Nanobody variants against a bacterial plasmid stabilization system protein

A glutamate sat among the largely hydrophobic side chains of a helical surface, beside an N-terminal strand. Together, these made up the site on the target, a bacterial plasmid stabilization system protein. Every structure described here, and every gain, loss or tie, was computed rather than measured.

Target sequence: MKYEFHPAALQEYAEAVEFFAQKDRHQDFIDIIESSIFRVISAPERWPVVQGEIRRYLTPKFSYAILYRVFSDRVVIAAVMSCRRDPNYWQDRLES

Starting nanobody sequence: EVQLVESGGGLVQPGGSLRLSCAASGFLFLLSQMSWVRQAPGKGLEWIGRIAVAGYTAYNPSLKSLVTISRDNSKNTLYLQMNSLRAEDTATYYCAKPPDGVYVSDPGVDGLDYWGQGTTVTVSS

The predicted pose of the binder on its target:
């Protein structure tokens, strides 16, 4: 299974890593995000649909969510989102 | 501009060890999947392995006991440690990566869009 990030989701991930680097927690954060993505791509249709074809995986630490869509040949990560954000800001990312 | 510069190649005796380096610039190394690939003289490309953002590695099964891939994110450097080298390990060694934000879980060289110039390792007595 192949996966890729929407450019805005990659930017979110990079910004979150920088935020946690200031707290010396960025490696722990990366480990959680990467293991979460691995679980998602291992069983892409296991986690709940929250809107349209977008699914949400809640990370076990840090209160983040991985928003993604399953295509026939790949998974696209639409957002790497803090759970305190507006849950709908990402909705247009996979339409363009 | 993406740049990948391999170094550390040279002549080594059979049974010897060598560590190759790949200096990276022009992209977000911390969040990039990185791979090593080699090409023996007159042969095709042979994928050695890859290292994920979190440091998890996957290796070509035929090389798994001989190689270790690591990364130092503070130095933007990828490493290949090779042990118990044999004459058939004589090759040009390349570091390579997919585009930013792309991860390929399958073994092999498909999807590796950016390559270094390579460093040559010769295993000979």
């Amino acid at each position: 299974m192949k996966y890729e990030f929407h450019p805005a989701a990659l930017q979110e991930y990079a910004e979150a890593v920088e935020f946690f680097a200031q707290k010396d927690r960025h490696q722990d954060f990366i480990d959680i995000i990467e293991s979460s993505i691995f679980r998602v791509i291992s069983a892409p249709e296991r986690w709940p649909v929250v809107q349209g074809e977008i699914r949400r995986y809640l990370t076990p630490k840090f209160s983040y969510a991985i928003l993604y869509r399953v295509f026939s040949d790949r998974v696209v990560i639409a957002a790497v989102m803090s759970c305190r954000r507006d849950p709908n800001y990402w909705q247009d990312r996979l339409e363009s | 501009e993406v740049q990948l510069v391999e170094s550390g190649g040279g002549l080594v005796q059979p049974g010897g060890s060598l560590r190759l380096s790949c200096a990276a610039s022009g992209f977000l190394f911390l969040l990039s999947q990185m791979s090593w690939v080699r090409q023996a003289p007159g042969k095709g490309l042979e994928w050695i392995g890859r290292i994920a953002v979190a440091g998890y590695t996957a290796y070509n099964p035929s090389l798994k006991s001989l190689v270790t891939i690591s990364r130092d994110n503070s130095k933007n450097t990828l490493y290949l440690q090779m042990n118990s080298l044999r004459a058939e390990d004589t090759a040009t060694y390349y570091c390579a990566k997919p585009p930013d934000g792309v991860y390929v879980s399958d073994p092999g060289v498909d999807g590796l869009d950016y390559w270094g110039q390579g460093t040559t390792v010769t295993v000979s007595s």

Numbering ran sequentially along each chain, not by an antibody scheme. In the starting model, Leu30 of the nanobody's CDR1 rested on target Ile30, and Leu31 on target Tyr13 and Ala14. In CDR2, Val53 and Ala54 lay against the glutamate, target Glu34. CDR3 followed the strand: Gly101 and Tyr103 made backbone-to-backbone hydrogen bonds with target Phe5 and Tyr3, respectively, and Ser105 bonded to the backbone of target Met1. Each candidate was built from and compared with the parent, the best design up to that point.

Binding-wise, the L31W and A54K variant was predicted to be severely impaired. It had no reliable pose from which to read contacts. Both substitutions added bulk where the parent already touched the target, at Tyr13 and Ala14 and at Glu34, so crowding was plausible, though neither could be singled out.

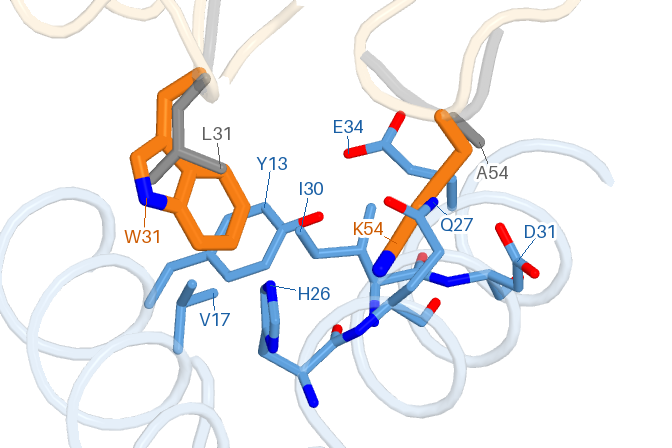
L31W and A54K overlaid on the parent's pose, with old side chains in gray, new ones in orange and target residues, including Tyr13, Ile30 and Glu34, in blue. Only one of the repeated predictions is pictured each time, with dashes for its possible hydrogen bonds; only those that persist from model to model count as bonds in the text.

The predicted effect of A54V on binding was detrimental. Alanine had fitted against target Glu34, whereas the valine variant could not be placed with confidence. The space there may have been too tight for a branched side chain.

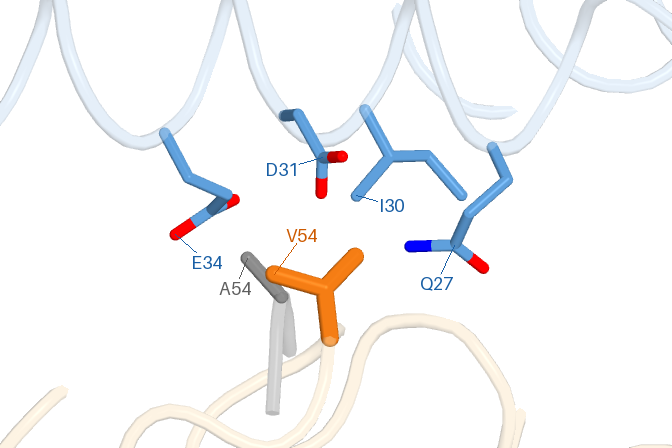
A54V overlaid on the parent's pose, near target Gln27, Ile30, Asp31 and Glu34.

Scored the V53N and Y103I variant; computed verdict, strongly detrimental. In the parent, Val53 had touched target Glu34 and Tyr103 had lain against target Tyr3. No dependable pose emerged for the candidate, and the loss could have come from either substitution or both.

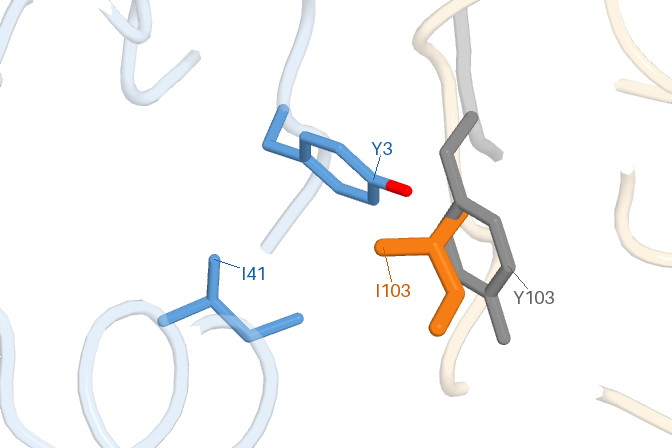
Y103I with target Tyr3 and Ile41.

For binding, the G101R variant was modelled as much worse. Gly101 had paired with the backbone of target Phe5, and with arginine the placement of the nanobody became uncertain. Glycine allows close approaches and backbone angles that other residues disfavor, and either property might have mattered.

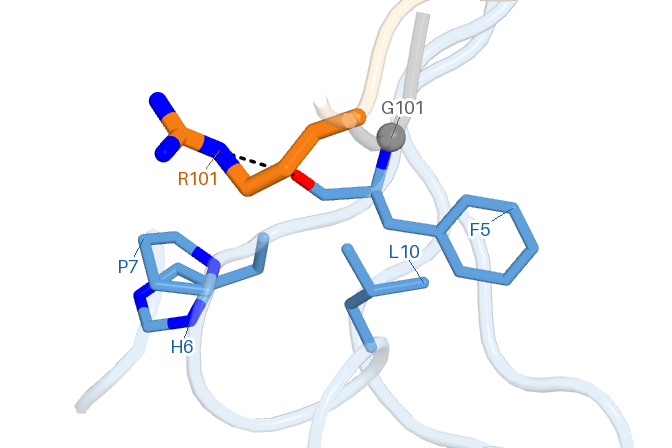
G101R with target Phe5, His6, Pro7 and Leu10.

The computed effect of L30M on binding was about neutral. Leucine had leaned on target Ile30, and methionine reached target Val17 instead. One hydrophobic contact apparently stood in for another, and the parent kept Leu30.

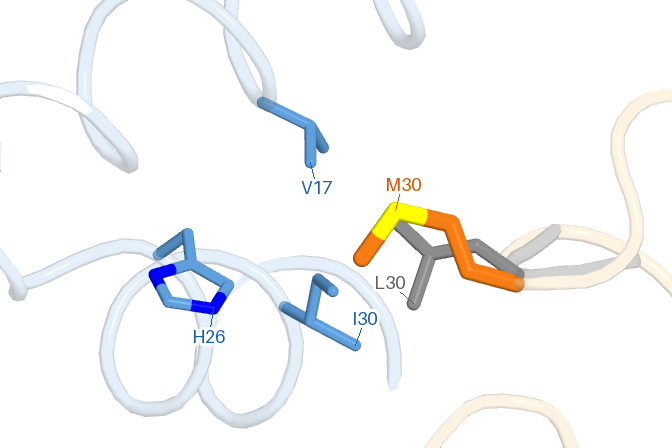
L30M with target Val17, His26 and Ile30.

Scored G101L; the predicted verdict was a large loss. The parent's backbone bond to target Phe5 could not be assessed, since the variant had no trustworthy pose. An uncharged side chain had now fared badly too, suggesting that arginine's charge was not the main problem.

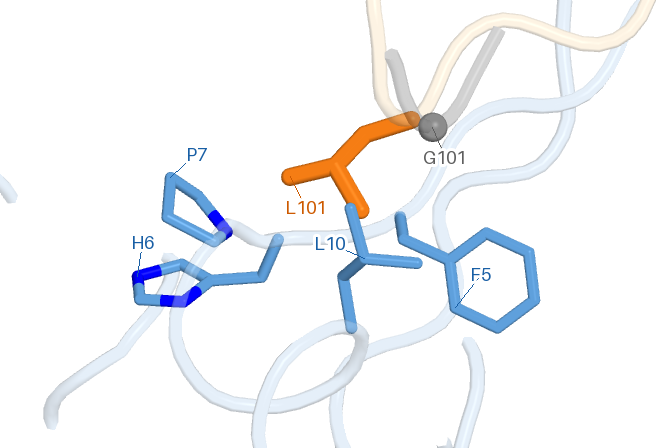
G101L overlaid on the parent's pose, near target Phe5, His6, Pro7 and Leu10.

Binding-wise, the L31F and Y103F variant was predicted to be impaired. It put a ring where leucine had met target Tyr13 and Ala14, and removed the hydroxyl from the ring lying on target Tyr3. The pose was too uncertain to explain the loss or separate the substitutions. The starting design remained the parent.

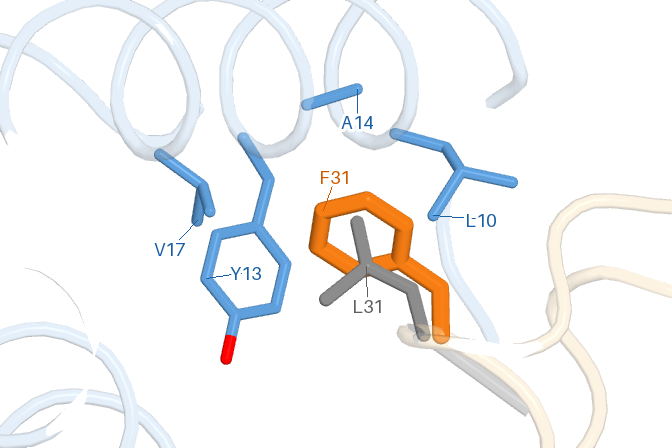
L31F with target Leu10, Tyr13, Ala14 and Val17.

The modelled effect of A52S on binding was strongly favorable. Ala52 in CDR2 had made no consistent target contact, but the serine hydroxyl hydrogen-bonded to target Glu34. The backbones of binder Val53 and Ala54 also gained bonds to that glutamate, while Val53 gave up its packing against it. The small hydroxyl appeared to complete a cradle of donors around the carboxylate, which would offset the cost of removing a charge from water. This candidate became the parent.

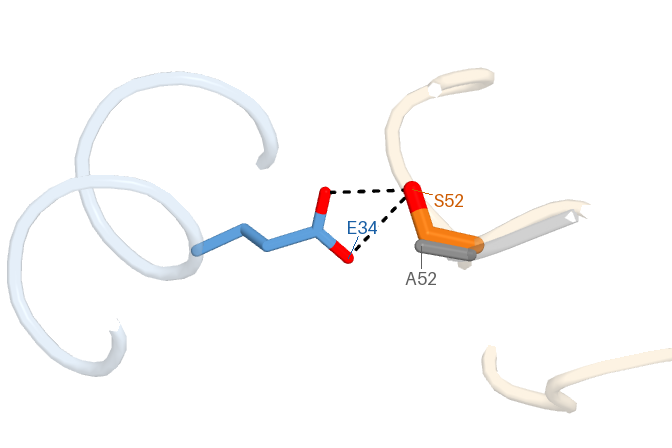
A52S with target Glu34.

Scored the Y56R and V102H variant; computed verdict, beneficial. In CDR2, Tyr56 had only grazed target Glu34, whereas arginine formed a salt bridge with it and lay against target Phe38. In CDR3, Val102 had hardly reached target Tyr3 and Glu4, whereas histidine rested on Glu4 and hydrogen-bonded to it. Each gave an acidic residue a suitable partner, although their shares of the gain were unknown. Both were carried forward.

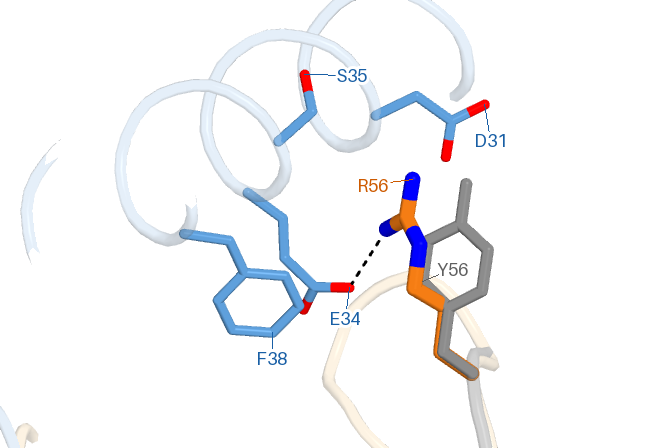
Y56R with target Asp31, Glu34, Ser35 and Phe38.

In predicted binding, the G101I variant was greatly impaired. The backbone bond to target Phe5 survived, but binder Tyr103 lost the contact it had with Phe5 in the parent and met target Phe38 instead. The added bulk may have disturbed how CDR3 sat along the strand, though this shift alone did not clearly account for so large a drop.

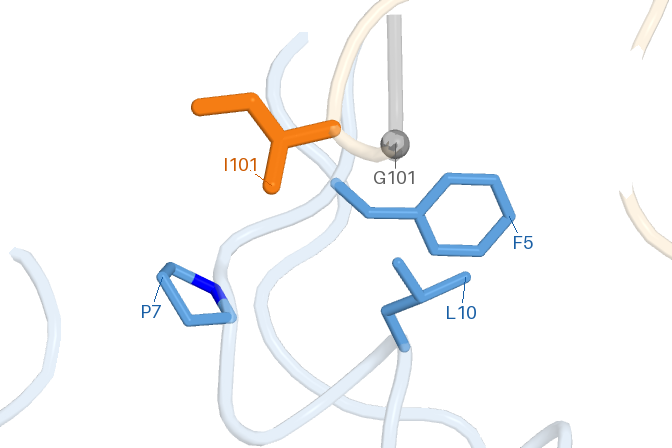
G101I with target Phe5, Pro7 and Leu10.

The expected effect of A54S with H102V on binding was detrimental. Ser54 kept the backbone bond to target Glu34, added a side-chain bond to it and touched target Asp31, while binder Leu31 gained contact with target Ile30. Valine at 102, however, gave up histidine's bond and packing with target Glu4. That loss may have outweighed the new contacts, but neither substitution was tested alone, and neither was kept.

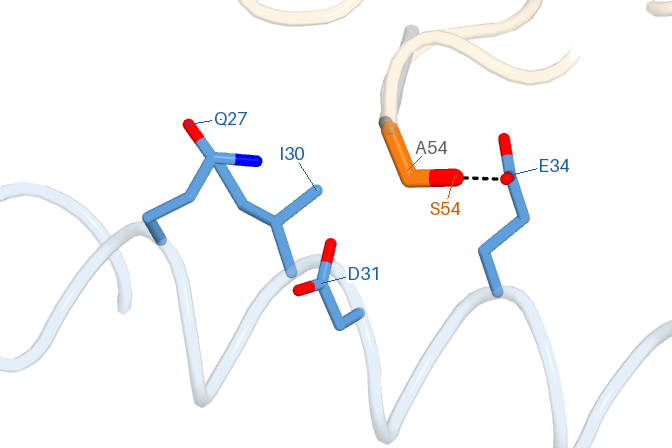
A54S with target Gln27, Ile30, Asp31 and Glu34.

Scored the L30H and S52Y variant; predicted verdict, detrimental. His30 left target Ile30 and only brushed Val17. Tyr52 lay against target Glu34 and Phe38 without serine's hydrogen bond, and binder His102 lost its bond to target Glu4. New bonds from binder Ala54 to target Gln27, and from binder Ser105 and Asp106 to target Met1, apparently did not compensate. Either substitution could have contributed.

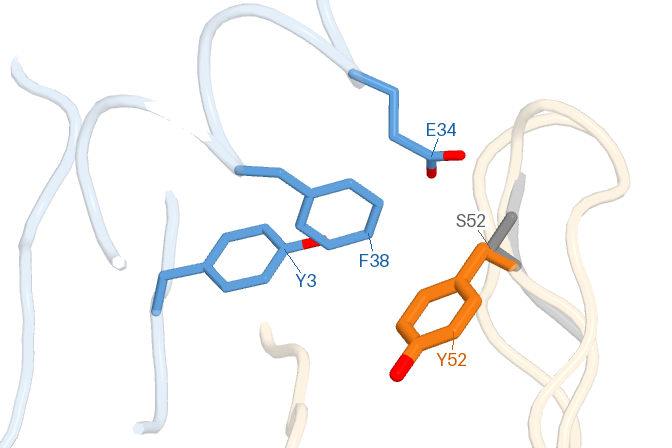
S52Y with target Tyr3, Glu34 and Phe38.

Binding-wise, the S52R variant was computed to be far weaker. Arginine settled against target Phe38 rather than pairing with Glu34. That glutamate lost its bond to binder position 52, its bonds to the Val53 and Ala54 backbones, and its salt bridge with Arg56, while Val53 regained simple packing. Despite its complementary charge, the long side chain seemed to break up the cradle.

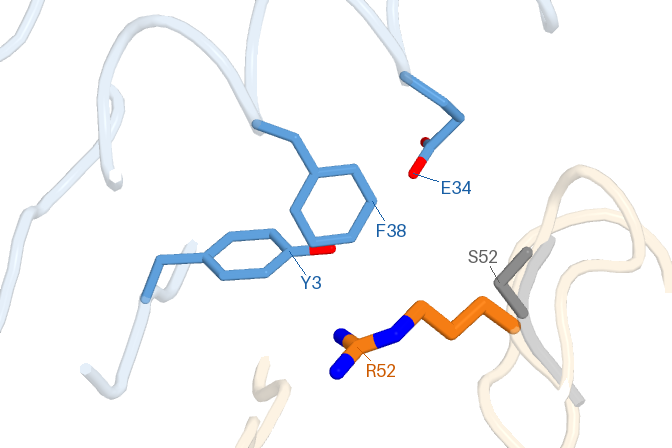
S52R with target Tyr3, Glu34 and Phe38.

The predicted effect of G101A on binding was sharply detrimental. Where glycine had paired with target Phe5, adding just a methyl group left no reliable pose. Together with arginine, leucine and isoleucine, this pointed to a need for glycine's small size or its backbone freedom.

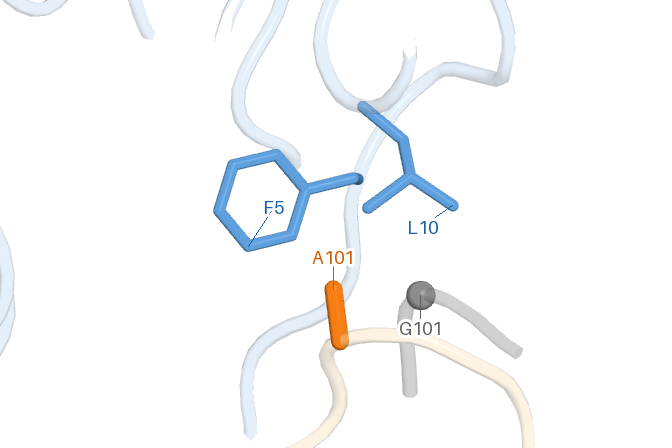
G101A with target Phe5 and Leu10.

Scored S105V; the modelled verdict was beneficial. Serine's hydrogen bond to the backbone of target Met1 gave way to a backbone-to-backbone bond, and valine nestled against target Met1 and Tyr3. Binder Asp106 also gained a bond to the Met1 backbone. Valine is hydrophobic and favors extended conformations, so it probably helped lengthen the strand pairing. This candidate became the parent.

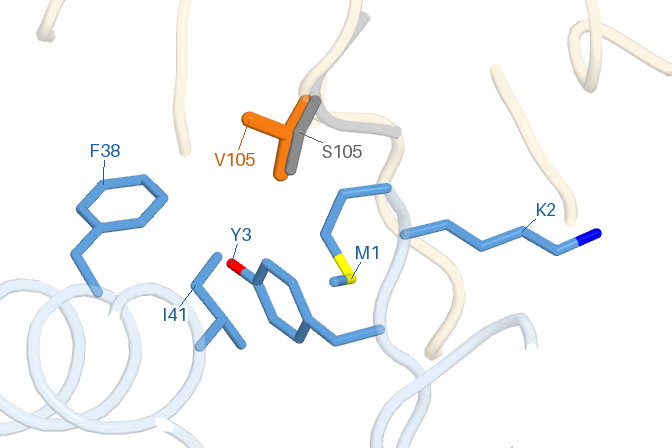
S105V with target Met1, Lys2, Tyr3, Phe38 and Ile41.

For binding, the V105I variant was predicted to be essentially unchanged. Isoleucine kept the backbone bond to target Met1 and the packing with Met1 and Tyr3. Its extra carbon found no new partner, and Val105 stayed.

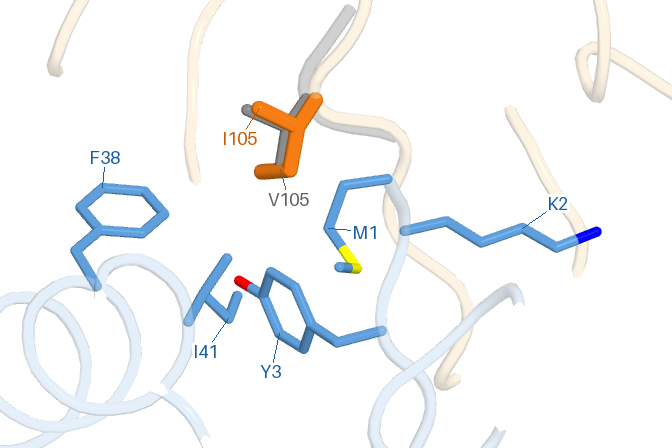
V105I with target Met1, Lys2, Tyr3, Phe38 and Ile41.

The best design of the series carried A52S, Y56R, V102H and S105V. It was predicted to bind far better than the start, with a confidently modelled interface.

Final nanobody sequence: EVQLVESGGGLVQPGGSLRLSCAASGFLFLLSQMSWVRQAPGKGLEWIGRISVAGRTAYNPSLKSLVTISRDNSKNTLYLQMNSLRAEDTATYYCAKPPDGHYVVDPGVDGLDYWGQGTTVTVSS

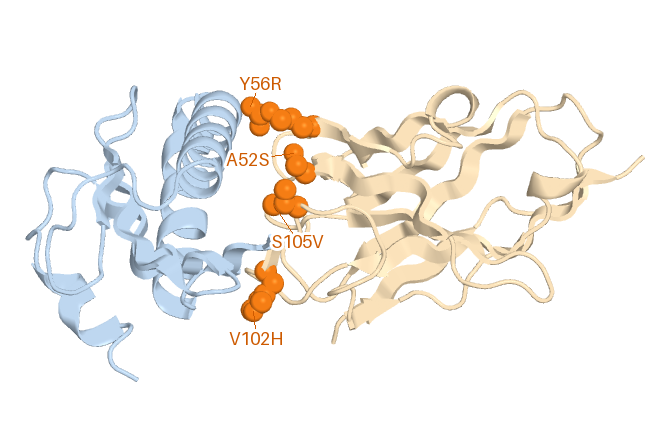
The whole final complex, with the target in pale blue, the nanobody in pale orange and side chains that differ from the start as orange spheres.

The predictions favored a binder that engaged both target Glu34 and the N-terminal strand. At the glutamate, they preferred a small hydrogen-bond donor, binder Ser52, supported by the Val53 and Ala54 backbones and by a salt bridge from Arg56. Along the strand, they favored backbone pairing through glycine at 101, tyrosine at 103 against target Tyr3 and Phe5, and a branched hydrophobic residue, valine or isoleucine, at 105. Binder His102, which entered together with Arg56, lay against target Glu4, although its hydrogen bond was absent from the final model. In CDR1, leucine or methionine served at 30, and Leu31 covered target Tyr13 and Ala14. The predictions argued most clearly against replacing Gly101, against arginine at 52 and against valine at 54. Rings at 31 or 52 and replacements of Tyr103 also fared poorly, but were seen only alongside other substitutions.